Shaping a nanobody against an AraC family ligand binding domain

A glutamate on a short loop stands out in this site, offering a binder an acidic side chain and a stretch of backbone to hydrogen bond with. Beside it lie strands dotted with leucine and isoleucine. The target is an AraC family ligand binding domain-containing protein from Oenococcus oeni. Every structure and binding change here came from computer modelling, and none was measured.

Target sequence: VLDWNLNFFGGHTQKVDDTWIVPLNKHQAFELIFVVNGQEIVNFEHDSYLLNSGDFVLIPPGFIHTVSALKNLTYFCFHFDIDDPSFVVGLIQNSPIYFPKDSSVNQEITPIIEDMNKMISSKVYSFEDKMNLQIYLSKMLLKFNSLINKQPTVIGSSQSKYAKTISEMIKNEFNDHGLYFATRFLNGPDNQKIQV

Starting nanobody: QVQLVESGGGLVQAGDSLRLACAASGITGSIIAMGWFRQAPGKEREYIARIYWRIGSTYYADSVKGRYTISRDNAKNTAYLQMNSLKPEDTANYYCAARGFYSSNSSNRLFDYWGQGTQVTVSS

This is the structural model for those sequences.
Amino acid sequence: VLDWNLNFFGGHTQKVDDTWIVPLNKHQAFELIFVVNGQEIVNFEHDSYLLNSGDFVLIPPGFIHTVSALKNLTYFCFHFDIDDPSFVVGLIQNSPIYFPKDSSVNQEITPIIEDMNKMISSKVYSFEDKMNLQIYLSKMLLKFNSLINKQPTVIGSSQSKYAKTISEMIKNEFNDHGLYFATRFLNGPDNQKIQV
Amino acid sequence: QVQLVESGGGLVQAGDSLRLACAASGITGSIIAMGWFRQAPGKEREYIARIYWRIGSTYYADSVKGRYTISRDNAKNTAYLQMNSLKPEDTANYYCAARGFYSSNSSNRLFDYWGQGTQVTVSS
Repeated sequence: VLDWNLNFFGGHTQKVDDTWIVPLNKHQAFELIFVVNGQEIVNFEHDSYLLNSGDFVLIPPGFIHTVSALKNLTYFCFHFDIDDPSFVVGLIQNSPIYFPKDSSVNQEITPIIEDMNKMISSKVYSFEDKMNLQIYLSKMLLKFNSLINKQPTVIGSSQSKYAKTISEMIKNEFNDHGLYFATRFLNGPDNQKIQV
Repeated sequence: QVQLVESGGGLVQAGDSLRLACAASGITGSIIAMGWFRQAPGKEREYIARIYWRIGSTYYADSVKGRYTISRDNAKNTAYLQMNSLKPEDTANYYCAARGFYSSNSSNRLFDYWGQGTQVTVSS
């Protein structure tokens, strides 16, 4: 039986000044942050990314992060999840976090992101608006899959169930120790033991 | 225990240069930013400079812009403040401040850790 869900959460565009800082944050969904204008720093424990106009990041579930504006910033962000563990695991394993404006993946994806941003600028949404948003989210995920994520379609059903378990561990274990274990496990057959 | 230890303060003459250092230890995870504040007697503490650690983006207050330069040494977890063309009005206690990635601060404040300060005195 096909039992499958694709969820879109709380997309918004916001204008903030250079005093804006978001404290340490994590969540159970993917987050995409697209910079419309200005500059934003996205910090992870070991890496930081400076986003300029036209850049975006795709933050995997459970990745602890903090953000701040460097210039007057207008950004569009949204969250999503999808009940397809093979896709989720594959995307986490294969995707970079940062997509600069001049990269090929950015150029392929950004038109879809911009259309989604236009769709959520209203205060009132019809059924058609909501359906069109889901269509564009699906187009974005298909494009990500073709450009980046090449492994989930070849993973067997038992490995798919295993990948789902790991994905759920990541989503549910969003403090320091569980994330290290789950991230290492998803990176596959490396026999090195996880260090805490 | 997070510790920020300032050094390099002292007595100098107007027009001289001085370099302050702030060595950070005990910060869990990575350093996100370090900065410098100063406070003259009877005055409010002034935010004068900041560097975002990995990106290298800097900020300077107008009162010191062009004369002070903030820098960092990643290997030593140390921030530096190069102060040139010093004036008597630069006399103050200079404080280092830092934000770590795992800082427990849930507010919009950039800095969570503070040093004890180092005195800079500029004579005419």

Numbering runs sequentially along each chain, without an antibody scheme. That glutamate is the target's E45, initially met by the binder's S30, R54, F101 and Y102. Each round altered the template, meaning the best design so far.

Round 1. I to Y at position 32 in CDR1 and Y to N at position 102 in CDR3 had a strongly negative predicted effect. Binder I32 had rested against target N43, while Y102 touched target L24 and hydrogen bonded to E45. The variant could not be placed reliably, leaving its contacts unknown.

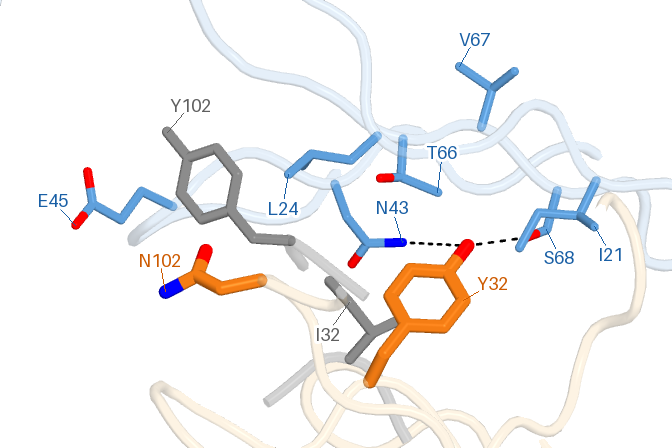
I32Y and Y102N near target L24, N43 and E45, with old side chains gray, new ones orange and target residues blue. These views use one predicted model apiece and draw its polar contacts as dashes; the text counts only contacts that most of the models share.

Round 2. With R to F at position 54 and I to V at position 55, both in CDR2, predicted affinity was lower. Arginine had hydrogen bonded to the target backbone from F44 to D47 and to S48, which phenylalanine's ring cannot do. The shorter valine also lost target L50.

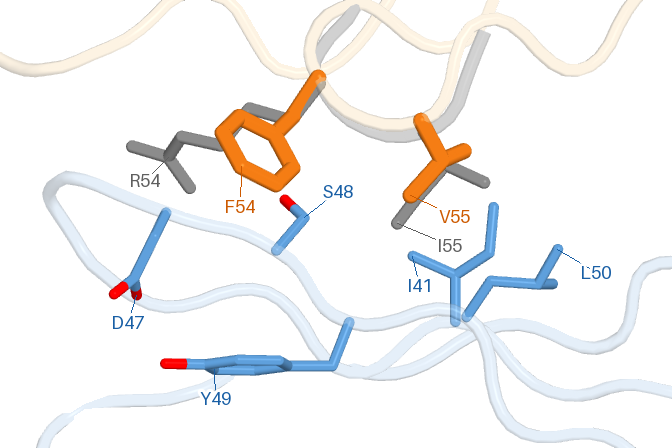
R54F and I55V beside target I41, D47, S48 and L50, with the old binder overlaid on the new pose.

Round 3. In CDR3, S to G at position 106 and L to I at position 110 lowered predicted affinity. Before and after, these positions only grazed target P23 and I21, respectively. The binder shifted, but the contacts offer no clear explanation.

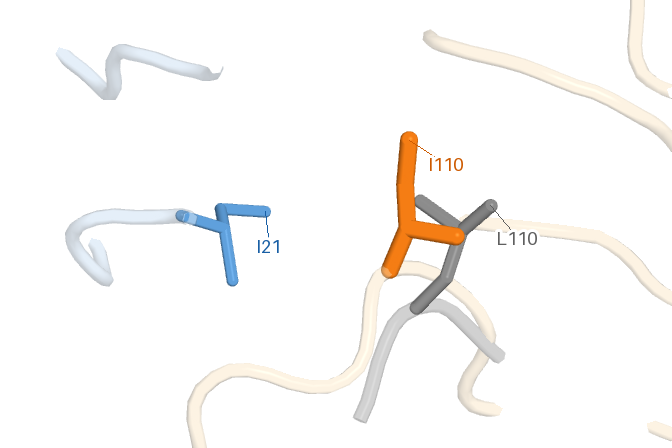
L110I next to target I21.

Round 4. The predicted effect of S to N at position 57 in CDR2 and R to N at position 99 in CDR3 was negative. Position 57 stayed against target L70, while position 99 lost a faint contact with target P23. The binder moved and its Y52 stopped hydrogen bonding to target S68, a possible contributor.

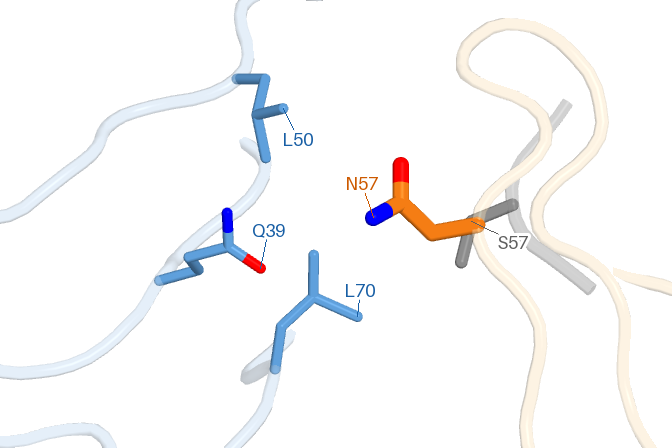
S57N near target Q39, L50 and L70.

Round 5. R to E at position 109 in CDR3 left predicted affinity about level. Arginine had no consistent partner, and glutamate merely brushed target T19 and I21, perhaps why reversing the charge mattered little. Despite new contacts elsewhere, the template stayed.

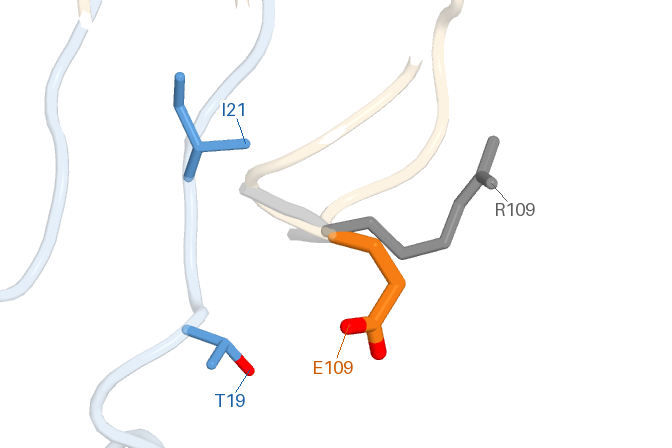
R109E near target T19 and I21, with the old binder overlaid on the new pose.

Round 6. Combining R to Q at position 54 with Y to F at position 102 gave lower predicted affinity. Glutamine bonded to the backbone of target H46 and S48, but not F44, E45 or D47. Phenylalanine, lacking a hydroxyl, lost the bond to target E45 and also left L24. Either substitution could be responsible.

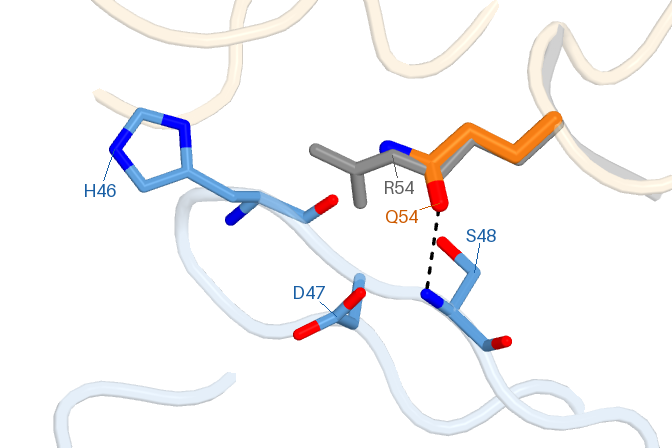
R54Q beside target H46, D47 and S48, with the old binder overlaid on the new pose.

Round 7. G to N at position 29 in CDR1 and I to V at position 55 had a neutral predicted effect. Position 29 still skimmed target E45, and valine kept target I41, S48 and L50. The pose moved, trading hydrogen bonds from binder S30 and Y52 for contacts with target D18. Valine's tolerance here hints that position 54 drove the loss in round 2.

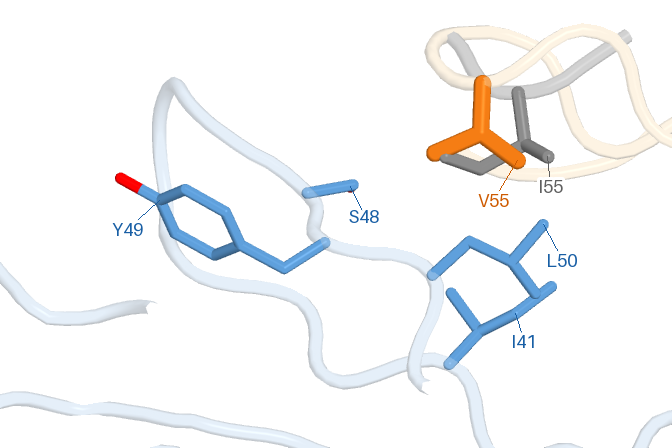
I55V among target I41, S48, Y49 and L50.

Round 8. Predicted affinity hardly changed with S to Q at position 57. Serine had sat against target L70, whereas the longer glutamine only brushed Q39, L50 and L70. As the binder shifted, its Y52 lost the bond to target S68 and its N108 gained a backbone bond with target I21, possibly an even trade.

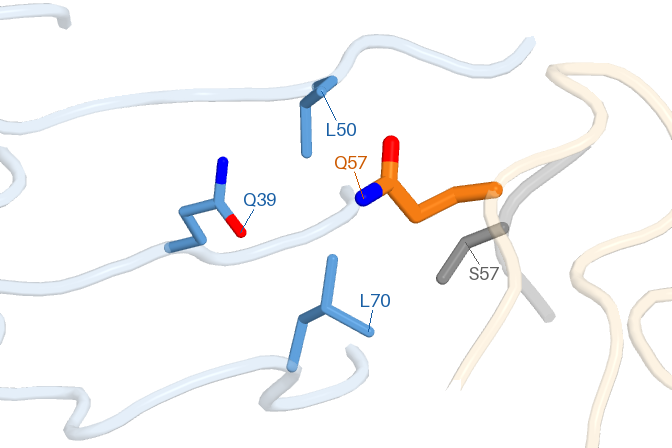
S57Q near target Q39, L50 and L70.

Round 9. I to T at position 32 and Y to I at position 102 sent predicted affinity far lower. As in round 1, no dependable pose emerged to show what replaced the contacts with target N43, L24 and E45. Both rounds changed the same positions, so neither separated their roles.

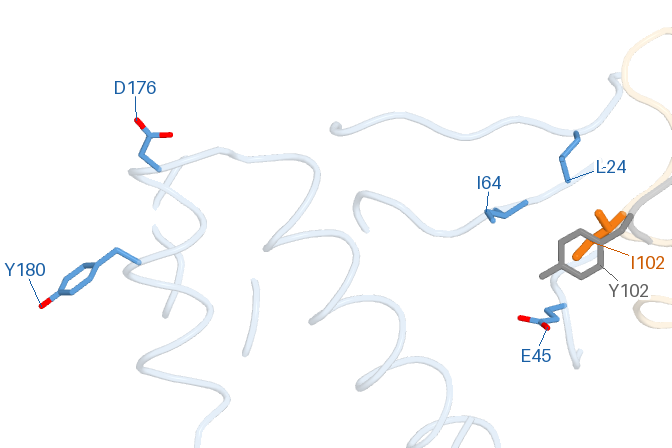
Y102I near target L24, E45 and I64.

Round 10. For R to Q at position 54 with S to N at position 57, the predicted effect was negative. Asparagine kept target L70, but glutamine merely leaned on target S48, without any of arginine's hydrogen bonds. Losing that hold on the loop was the likelier cause.

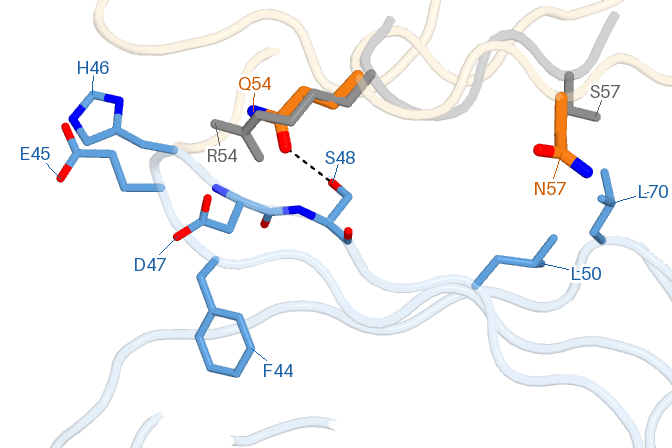
R54Q and S57N with target F44 through S48, L50 and L70.

Round 11. S to V at position 57 and Y to D at position 102 raised predicted affinity, and both entered the template. Surprisingly, the old contacts with target L70, L24 and E45 gave way to nothing steady. The binder resettled, losing its Y52 bond to target S68 but bringing Y59 onto target L70 and N108 against target W20 and the I21 backbone. That new seating may explain the gain. Tyrosine 102 proved dispensable, casting suspicion on position 32 in rounds 1 and 9.

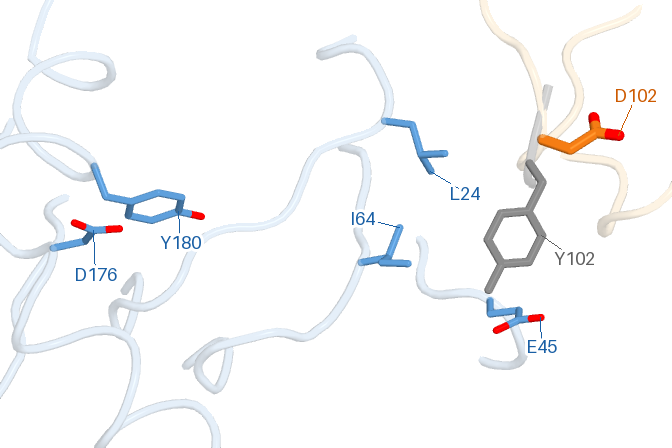
Y102D near target L24, E45 and I64.

Round 12. R to N at position 54 with R to E at position 109 had a positive predicted effect, and both were carried forward. The compact asparagine amide kept hydrogen bonds to the target's F44 backbone and S48, though not to E45 or D47. Position 109 remained marginal, near target I21. Binder S30 gained a bond to target H46 and binder R50 one to the target's A69 backbone, while binder F101 lost some packing. Glutamate alone had been neutral on the earlier template, which points to asparagine without proving it.

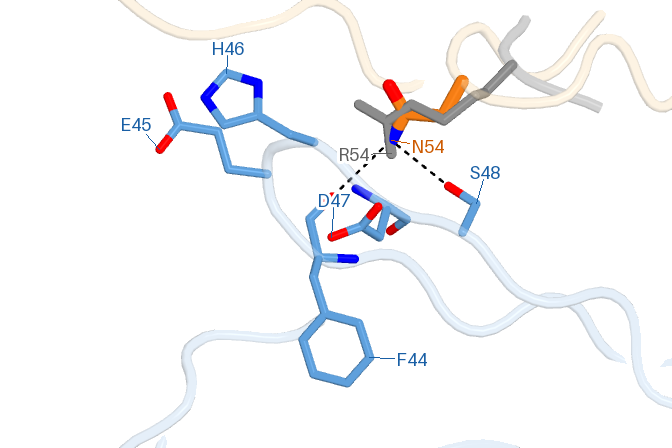
R54N beside target F44 through S48.

Round 13. Predicted affinity was higher after G to L at position 100 in CDR3, which joined the template. Glycine had no stable contact, and leucine only grazed target L24. Elsewhere, binder I32 reached target T66, binder N54 bonded to the target's E45 backbone, and binder S30 switched its bonds to the E45 side chain. Replacing flexible glycine may have steadied CDR3 and its neighbours.

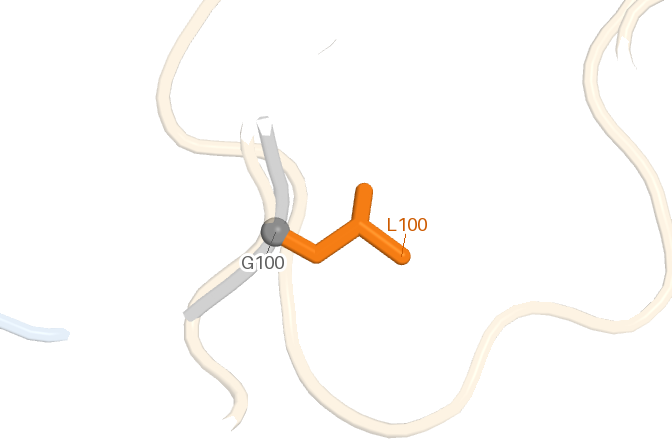
G100L, with no target residue close enough to be drawn.

Round 14. R to S at position 50 and N to S at position 54, both in CDR2, made predicted affinity much lower. Arginine's hydrogen bonds to the backbone of target D18 and A69 vanished. Serine 54 kept target S48 but lost the backbone of F44, E45 and D47. Serine was probably too short at both places.

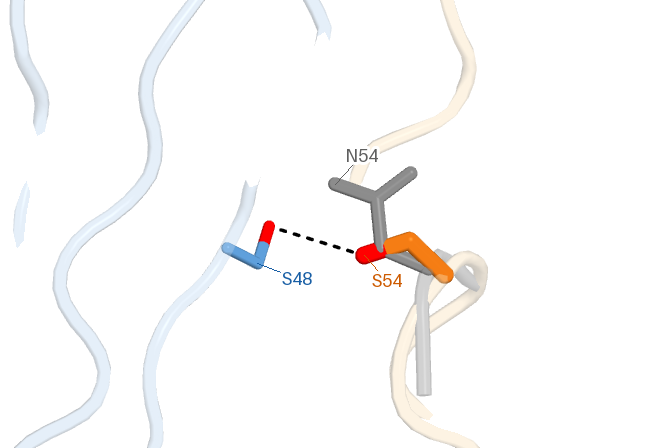
N54S beside target S48, with the old binder overlaid on the new pose.

Round 15. Two CDR3 substitutions, R to K at position 99 and S to E at position 107, had a negative predicted effect. Lysine preserved the packing against target I21, but glutamate lost serine's light touch on I21 and P23. Binder S106 and N108 also let go of target L24 and P23, suggesting a disturbed loop.

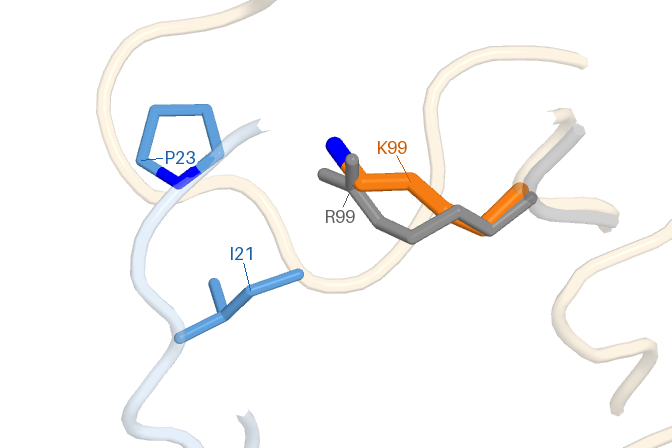
R99K near target I21 and P23.

Round 16. N to D at position 108 in CDR3 made little difference to predicted affinity. The similarly shaped aspartate still lay against target P23, although binder N54 lost its bond to the target's D47 backbone. The template kept asparagine.

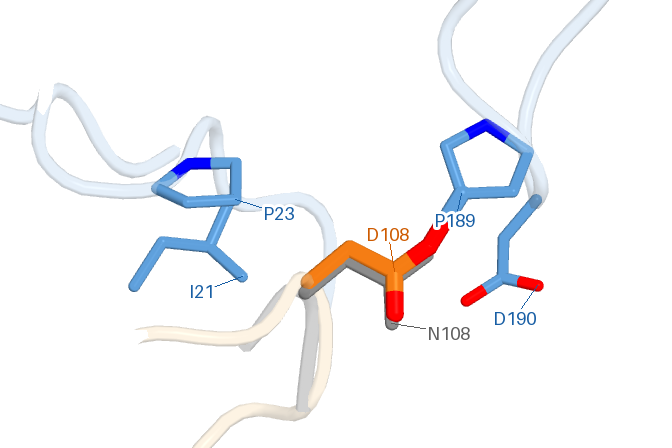
N108D near target I21 and P23.

Round 17. With F to W at position 101 in CDR3, the predicted effect was neutral. The larger ring covered the same target residues, L24, F44, E45 and I64, while binder I32 lost target N43 and T66. Extra bulk apparently bought nothing, and phenylalanine stayed.

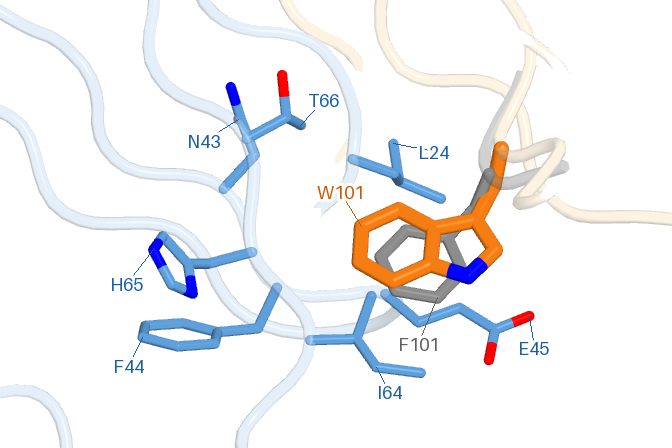
F101W among target L24, F44, E45 and I64.

Round 18. N to I at position 54 and I to L at position 55 lowered predicted affinity. Isoleucine lay against target H46, D47 and S48, but its side chain could not replace asparagine's hydrogen bonds. Leucine exchanged target I41 for L50. The lost polar contacts plausibly mattered most.

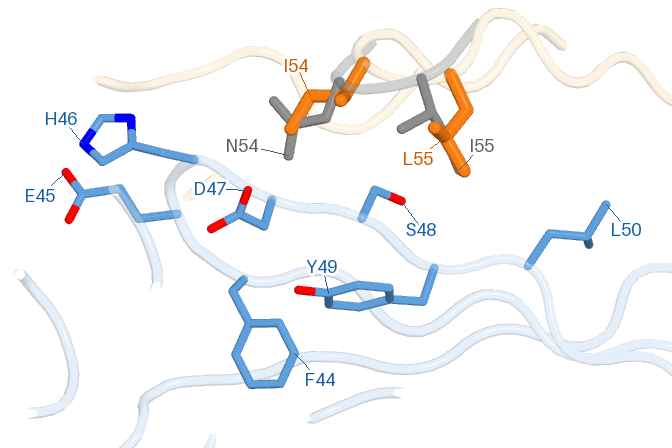
N54I and I55L with target F44 through L50.

The best design came from round 13, with N54, V57, L100, D102 and E109 as its substitutions. Its predicted affinity was far higher than at the start, and its interface was modelled with confidence.

Final nanobody: QVQLVESGGGLVQAGDSLRLACAASGITGSIIAMGWFRQAPGKEREYIARIYWNIGVTYYADSVKGRYTISRDNAKNTAYLQMNSLKPEDTANYYCAARLFDSSNSSNELFDYWGQGTQVTVSS

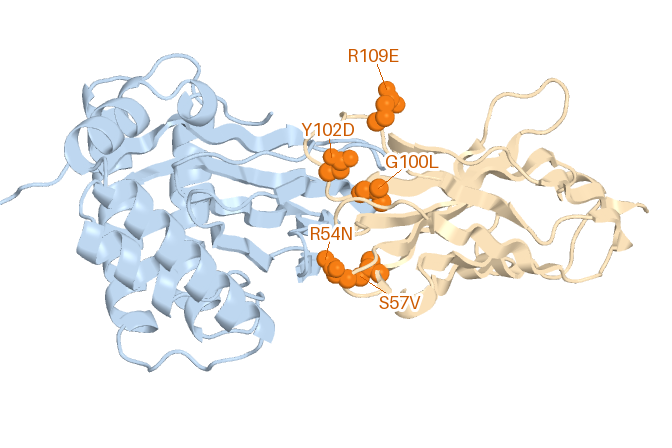
The whole final complex, with the target pale blue, the binder pale orange and changed side chains as orange spheres.

For this target, the predictions favor a binder side chain at 54 that hydrogen bonds to the backbone around target F44 and E45 and to S48. Asparagine featured in the best design and arginine also served, while designs with phenylalanine, isoleucine, glutamine or serine lost ground, always alongside another substitution. Binder R50 supplies long polar reach to target D18 and A69, and binder S30 bonds to target E45.

Around these, the models favor binder tyrosines at 52 and 59 against target L70, isoleucine or valine at 55 against target I41, and an aromatic ring at 101 against target L24, F44 and I64. Leucine at 100 is preferred to glycine, and position 102 need not touch the target. The predictions caution against replacing binder I32, shortening R50, or loosening CDR3's hold on target I21, P23 and L24, although each warning rests on paired substitutions.